# Designing a minibinder for a DUF2063 protein

How could a small protein cover exposed hydrophobic side chains without stranding the charges between them? That was the problem posed by this DUF2063 domain-containing protein from Myxococcota, whose site mixed leucines, valines and prolines with many acidic residues.

Target sequence: MATAGNPEAEGLDLPPEQIVELGEATREYVVRALGVELDYTPETLPLLDHYLREARENVRERPELAELLTRSAGAYFGEVVRRTMPCFWRLPSDDAGGWQLCCEEVYLAFNPVAFAWDALFESTDHAGPSSELVLDREDGEALEKRLAALPPVSEDEYWLLATRFEVLEMAADQARQELQRAGLEKVSYGPADYEPAPRPMGQA

Starting binder, 79 residues: SETFVEAVVRELRKVAEEMDPENRRRMERVIRVMGEIVGPNNDPRLVAELLRAVLRYQGLNVEVEVDYEGERVKLVWRP

In silico complex, binder last:
């Protein structure tokens, strides 16, 4: 039986305190700027997307703000994902460029701060980290086919965190289907499974 | 007196009453999110932009028209 409420016994079930603080800071900034309360559900992600759009002019004038805004927004976004599906954070250092949110039930990881960079700049052409998903090559190829079969989204919708969340859900669903087809649906992934080691294509 | 956000929510509920059950559930999520708007100075232009974003996320084709001077909102559902 899991011993809820004991941080040491829960281990991977709790976000790092730094992530909690950054997520709460994002909520405070958005309340102050827009008068809305983000509630860590996917349904309020469009409100965060609007906040990031409004912040772009400030970032153009003061590029150093990009790192500050993306750290906090990325932590918030990662917490929306973690509360929707079983994931744990990996923070190798205080450098947000190396942060990962790693799924427990499928092999899927990503840097939520990178997604915030992409959303803020509407591009991957920025100083931030890569938003490339960590997943098996076959799962990535299947995901691309699945996405190509959907109606196209406009360019300004493509980069939204709300849209990225849907892509992450599809990626997780695709990977789960492959595990079920292979008879491996009971696999559980932990930190050792996401450590950098030489692996076949589809792993970072 | 009724705030602009409260007027928006009232109009959303009127539209929801005409919807099939699935679209009504989506609209109920929109209404919940609009309830997250707090604060005394809700600019109708800002509220309308947020409403459009939230409606789009739910896949609801609802046109939002705002009379800023009269602080009135008109919603047209295009199923």
């Amino acid at each position: 039986m899991a011993t809820a409420g004991n941080p040491e016994a829960e281990g991977l079930d709790l976000p790092p305190e730094q992530i909690v603080e950054l997520g709460e800071a994002t909520r405070e900034y958005v309340v102050r700027a827009l008068g809305v309360e983000l509630d860590y559900t996917p349904e309020t992600l469009p409100l965060l997307d609007h906040y990031l759009r409004e912040a772009r002019e400030n970032v153009r004038e003061r590029p150093e703000l990009a790192e500050l805004l993306t750290r906090s927004a990325g932590a918030y976004f990662g917490e929306v994902v973690r509360r929707t599906m079983p994931c744990f954070w990996r923070l190798p250092s205080d450098d947000a460029g190396g942060w990962q949110l790693c799924c427990e039930e499928v092999y899927l990881a990503f840097n939520p701060v990178a997604f915030a960079w992409d959303a803020l700049f509407e591009s991957t052409d920025h100083a931030g980290p890569s938003s490339e998903l960590v997943l098996d090559r076959e799962d990535g190829e299947a995901l691309e086919k699945r996405l190509a079969a959907l109606p196209p989204v406009s360019e300004d919708e493509y980069w939204l965190l709300a849209t990225r969340f849907e892509v992450l859900e599809m990626a997780a669903d695709q990977a789960r289907q492959e595990l079920q087809r292979a008879g491996l649906e009971k696999v559980s992934y932990g930190p050792a499974d996401y450590e950098p080691a030489p692996r076949p294509m589809g792993q970072a | 007196s009724e705030t602009f956000v409260e007027a928006v929510v009232r109009e959303l509920r009127k539209v929801a009453e005409e919807m099939d059950p699935e679209n009504r559930r989506r609209m109920e999520r929109v209404i919940r999110v609009m309830g997250e708007i707090v604060g005394p100075n809700n600019d109708p232009r800002l509220v309308a932009e947020l409403l459009r974003a939230v409606l789009r996320y739910q896949g609801l084709n609802v046109e939002v028209e705002v009379d800023y001077e009269g602080e009135r909102v008109k919603l047209v559902w295009r199923p």

All structures and outcomes here were computed, and none was confirmed by experiment. Each design was made from, and compared with, the best so far, called the parent.

## Tyrosine in place of Leu50

Leu50, in the binder's third helix, lay against the target's Leu47 and His50. With tyrosine there, the design was expected to be a stronger binder, and it became the parent. The ring kept those partners, reached the target's Leu34 and Val36, and hydrogen-bonded to the Leu34 backbone. That extra reach probably explained the gain.

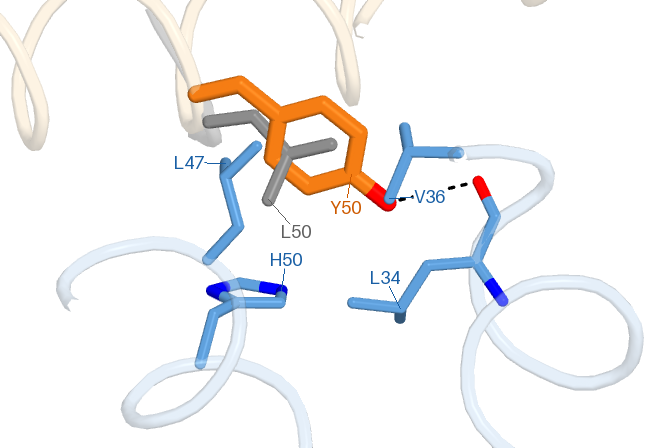
Tyrosine in place of Leu50 beside the target's Leu34, Val36, Leu47 and His50, with the old side chain gray, the new one orange and target residues blue. Only one of the repeated predictions is pictured each time, with dashes for its possible hydrogen bonds; the description keeps to bonds found in a majority of the models.

## Lysine in place of Arg32, isoleucine in place of Tyr50

Arg32, in the binder's second helix, formed a salt bridge with the target's Asp39 and a hydrogen bond with Thr41, while Tyr50 held its new contacts. The pair was predicted to be severely damaging. No reliable complex emerged, so neither substitution could be blamed alone.

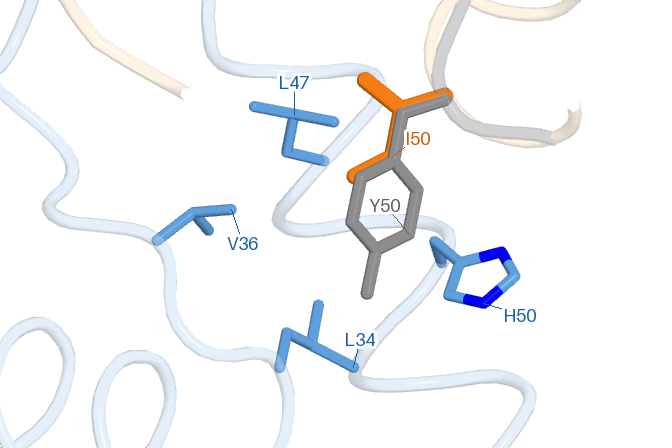
Isoleucine in place of Tyr50, with the target's Leu34, Val36, Leu47 and His50.

## Alanine in place of Val33, tyrosine in place of Ile37

In the same helix, Val33 touched the target's Glu43, and Ile37 touched Glu37, Asp39 and Thr44. The calculation strongly disfavored this design and could not dock it convincingly. Alanine may have left a gap, or tyrosine may have crowded the acidic loop.

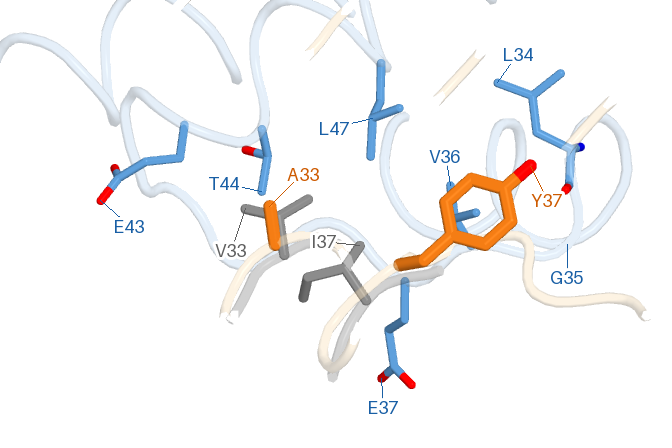
Alanine in place of Val33 and tyrosine in place of Ile37, near the target's Val36, Glu37, Glu43 and Thr44.

## Lysine in place of Arg29, valine in place of Gln58

The binder's Arg29 rested on the target's Glu43, which Gln58 only grazed. The result was a predicted loss. Lys29 gained a salt bridge to Glu43 and Val58 remained peripheral, while the binder's Ile37 and Asn41 lost contacts with the target's loop. These mixed changes offered no clear explanation.

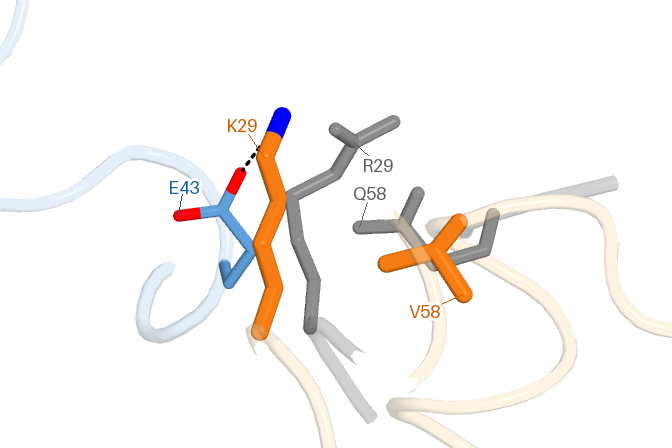
Lysine in place of Arg29 and valine in place of Gln58, with the target's Glu43.

## Phenylalanine in place of Ile37, histidine in place of Arg56

Ile37 sat against the acidic loop, and Arg56, in the binder's third helix, formed a salt bridge with the target's Glu157. Together the substitutions were expected to hurt badly, and the placement became uncertain. A bulky ring at 37 was again suspect, but so was histidine, which is shorter than arginine and usually uncharged.

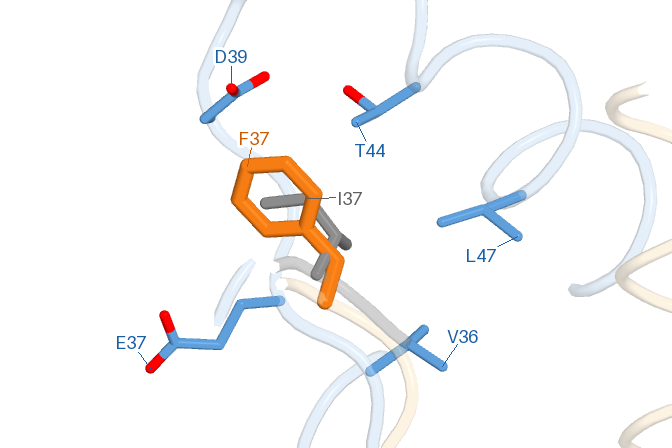
Phenylalanine in place of Ile37, among the target's Val36, Glu37, Asp39, Thr44 and Leu47.

## Threonine in place of Tyr57

The binder's Tyr57 spanned the target's Pro42, Glu43, Pro46, Ala162 and Glu166. Threonine was expected to make a weaker binder. The design adopted a different pose, with Thr57 on the target's Val36, suggesting that the ring had anchored the original orientation.

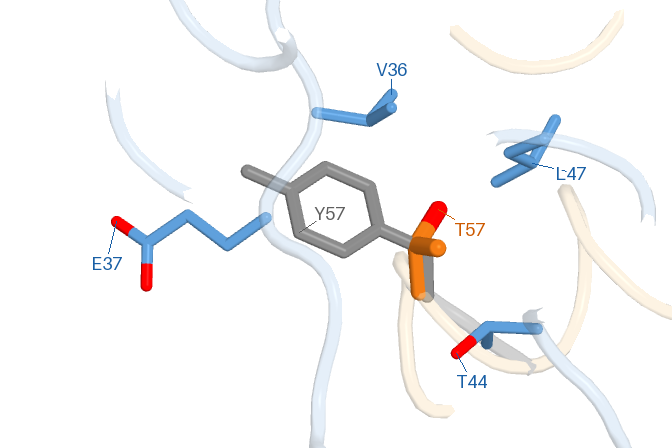
Threonine in place of Tyr57, with the target's Val36, Glu37, Thr44 and Leu47.

## Serine in place of Ala53, phenylalanine in place of Tyr57

Ala53, a helical turn from the binder's Tyr57 and its broad footprint, only brushed the target's Pro46. This pair brought a large predicted gain and became the parent. Ser53 hydrogen-bonded to the target's His50, while Phe57 kept most of tyrosine's partners and exchanged Glu166 for Phe165. The new bond or the less polar ring could have been responsible.

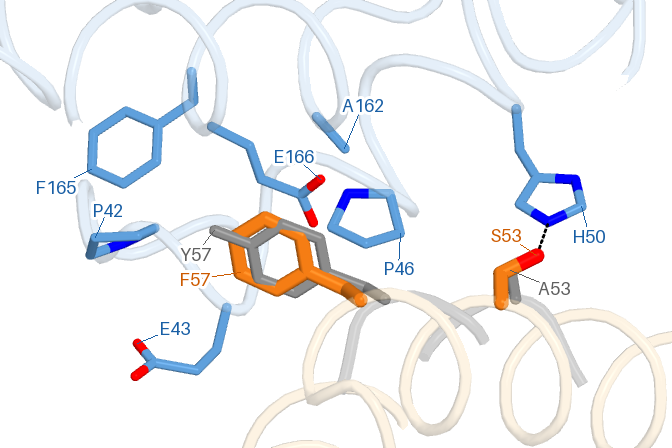
Serine in place of Ala53 and phenylalanine in place of Tyr57, with the target's Pro42, Pro46, His50, Ala162 and Phe165.

## Lysine in place of Ile37, leucine in place of Tyr50

In the new parent, Ile37 touched the target's Asp39 and Thr44, and Tyr50 touched only Leu47 and His50. The combination was predicted to be advantageous and was carried forward. Lys37 formed a salt bridge with Asp39 and a backbone hydrogen bond with the target's Glu37, while Leu50 kept tyrosine's remaining partners. Positive charge plausibly suited the acidic loop, although its effect was not isolated.

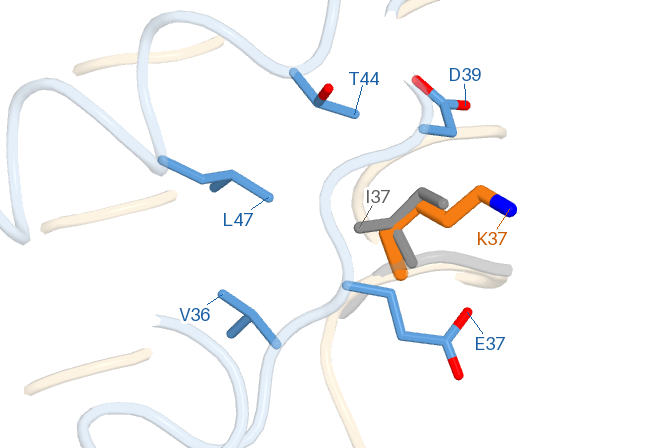
Lysine in place of Ile37, with the target's Val36, Glu37, Asp39 and Thr44.

## Tyrosine in place of Gly39, glutamine in place of Asn42

In the binder's loop, Gly39 skimmed the target's Gly35, and Asn42 hydrogen-bonded to that residue's backbone. The substitutions were predicted to be tolerated, with no real change, and the parent stayed. Tyr39 met the target's Val31 and Gly35, and Gln42 added a bond to the Leu34 backbone, so extra contacts did not guarantee a gain.

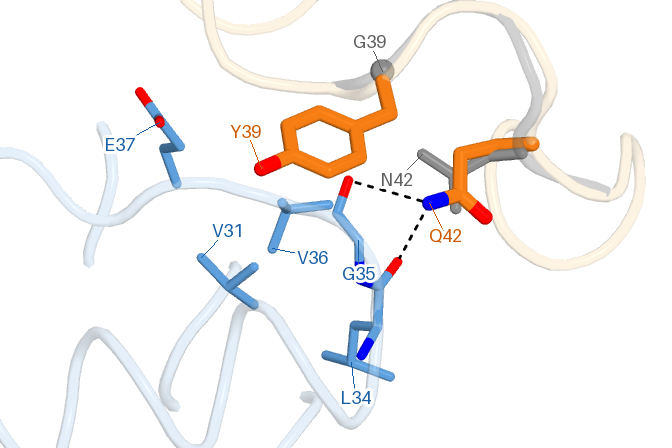
Tyrosine in place of Gly39 and glutamine in place of Asn42, by the target's Val31, Leu34 and Gly35.

## Tyrosine in place of Lys37, tyrosine in place of Phe57

Lys37 paired with the target's Asp39, and Phe57 covered the patch around Pro42, Pro46 and Ala162. This design was heavily disfavored by the calculation, with no dependable pose. Earlier parents had accommodated Tyr57, so suspicion fell mainly on the ring and lost charge at 37.

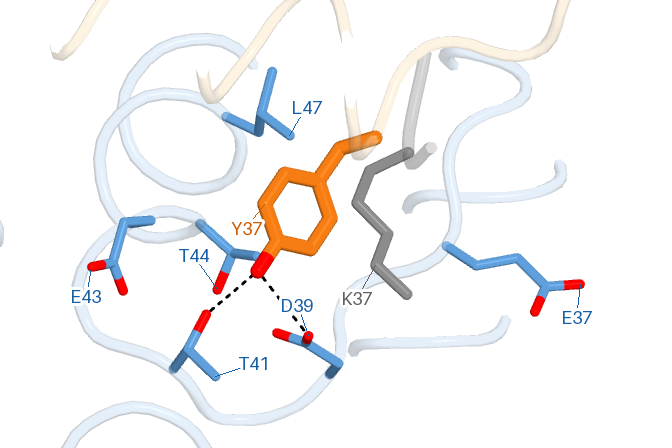
Tyrosine in place of Lys37, near the target's Glu37, Asp39, Thr41 and Thr44.

## Alanine in place of Glu49

Glu49, in the binder's third helix, leaned on the target's His50 and formed a salt bridge with Arg53. Alanine produced a large predicted loss. It lost both partners and barely reached the target's Pro46, and the binder shifted. The glutamate had probably helped hold the helix in register.

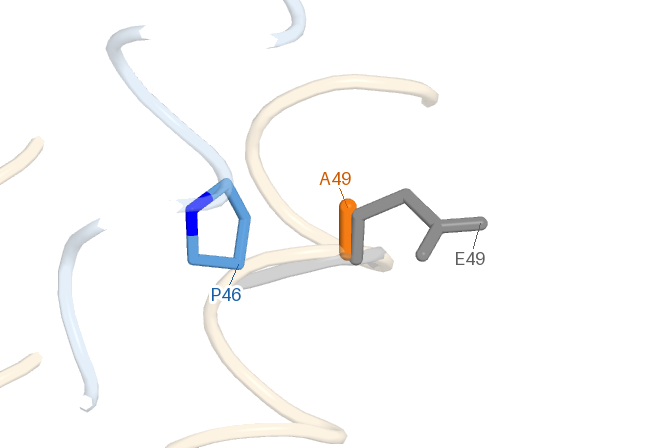
Alanine in place of Glu49, with the target's Pro46.

## Aspartate in place of Glu49, tyrosine in place of Gln58

Glu49 engaged the target's His50 and Arg53, whereas the binder's Gln58 hardly touched Glu43. The design was expected to be a much weaker binder. Tyr58 settled against Glu43, and Asp49 kept His50 but lost the salt bridge. Aspartate was probably too short, though tyrosine may have contributed.

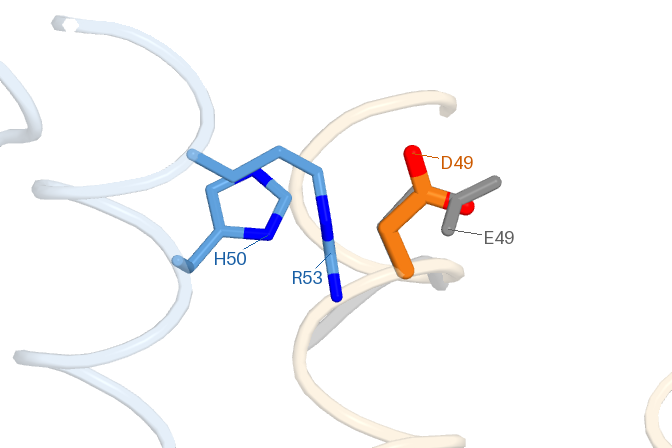
Aspartate in place of Glu49, with the target's His50 and Arg53.

## Proline in place of Leu50, glutamine in place of Arg56

Leu50 lay on the target's Leu47 and His50, and Arg56 paired with Glu157. The calculation strongly disfavored the pair and gave no trustworthy arrangement. Proline tends to break helices and glutamine cannot form a salt bridge, so either might have sufficed.

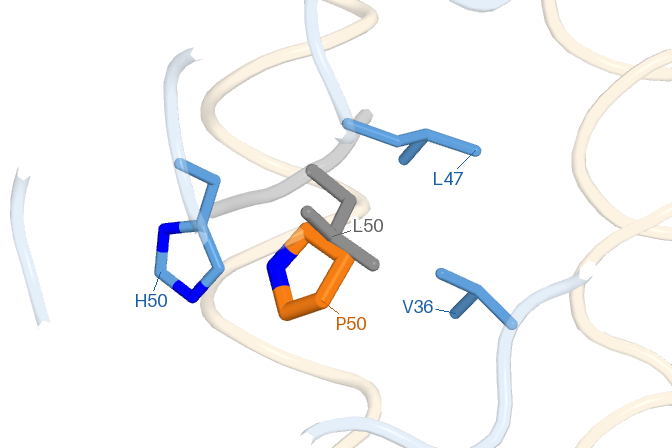
Proline in place of Leu50, with the target's Val36, Leu47 and His50.

## Asparagine in place of Lys37

Lys37 contacted the target's Glu37 and Asp39. Asparagine was predicted to be tolerated, leaving the outcome about level and the parent in place. It hydrogen-bonded to Asp39 and the Glu37 backbone and touched Thr44, while the binder's Arg32 gained a salt bridge to Glu43. Hydrogen bonding apparently could stand in for charge at 37.

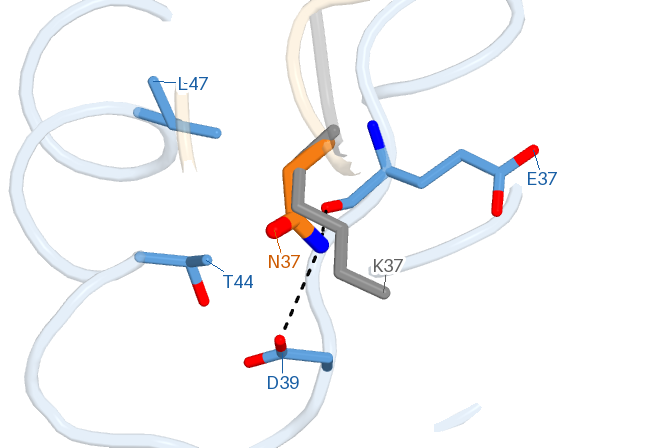
Asparagine in place of Lys37, with the target's Glu37, Asp39, Thr44 and Leu47.

## Isoleucine in place of Leu46, leucine in place of Phe57

Near opposite ends of the binder's third helix, Leu46 touched the target's Leu34 and His50, and Phe57 covered the proline patch. These substitutions were predicted to be highly damaging and left the pose unresolved. Both kept hydrophobic character, suggesting that shape mattered at one or both positions.

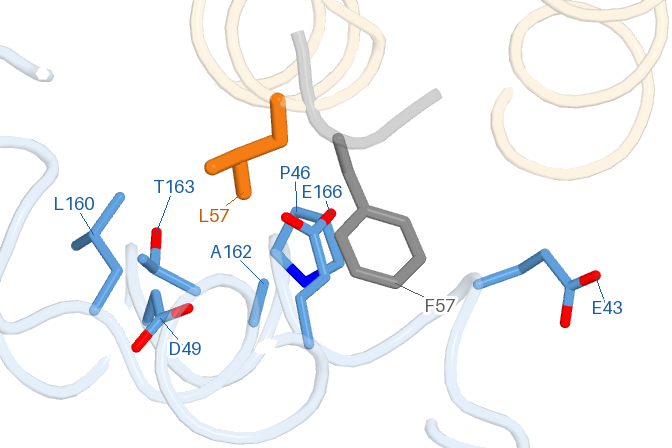
Leucine in place of Phe57, near the target's Glu43, Pro46, Ala162 and Glu166.

## What the predictions favored

The best design carried lysine in place of Ile37, serine in place of Ala53 and phenylalanine in place of Tyr57, with Leu50 restored. Its modelled interface was confident, and it was expected to be a much stronger binder than the starting design.

Final sequence: SETFVEAVVRELRKVAEEMDPENRRRMERVIRVMGEKVGPNNDPRLVAELLRSVLRFQGLNVEVEVDYEGERVKLVWRP

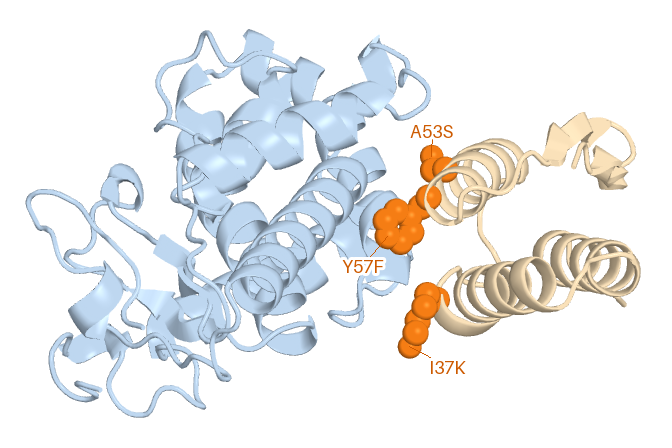
The final complex, with the target pale blue, the binder pale orange and side chains differing from the start as orange spheres.

The predictions favored an aromatic ring at binder position 57 over the target's Pro42, Pro46 and Ala162, best as phenylalanine accompanied by Ser53. Leu46 and either leucine or tyrosine at 50 covered the target's Leu34, Leu47 and His50. Around this core, the calculations preferred matched polar partners: Glu49 for the target's Arg53, and lysine or asparagine at 37 for its acidic loop. The best design also kept Arg29 for the target's Glu43 and Arg56 for Glu157.

The clearest changes to avoid were shortening Glu49 and removing the ring at 57. Aromatics at 37, proline at 50 and replacements for Arg56 were also disfavored, though each was tested only alongside another substitution.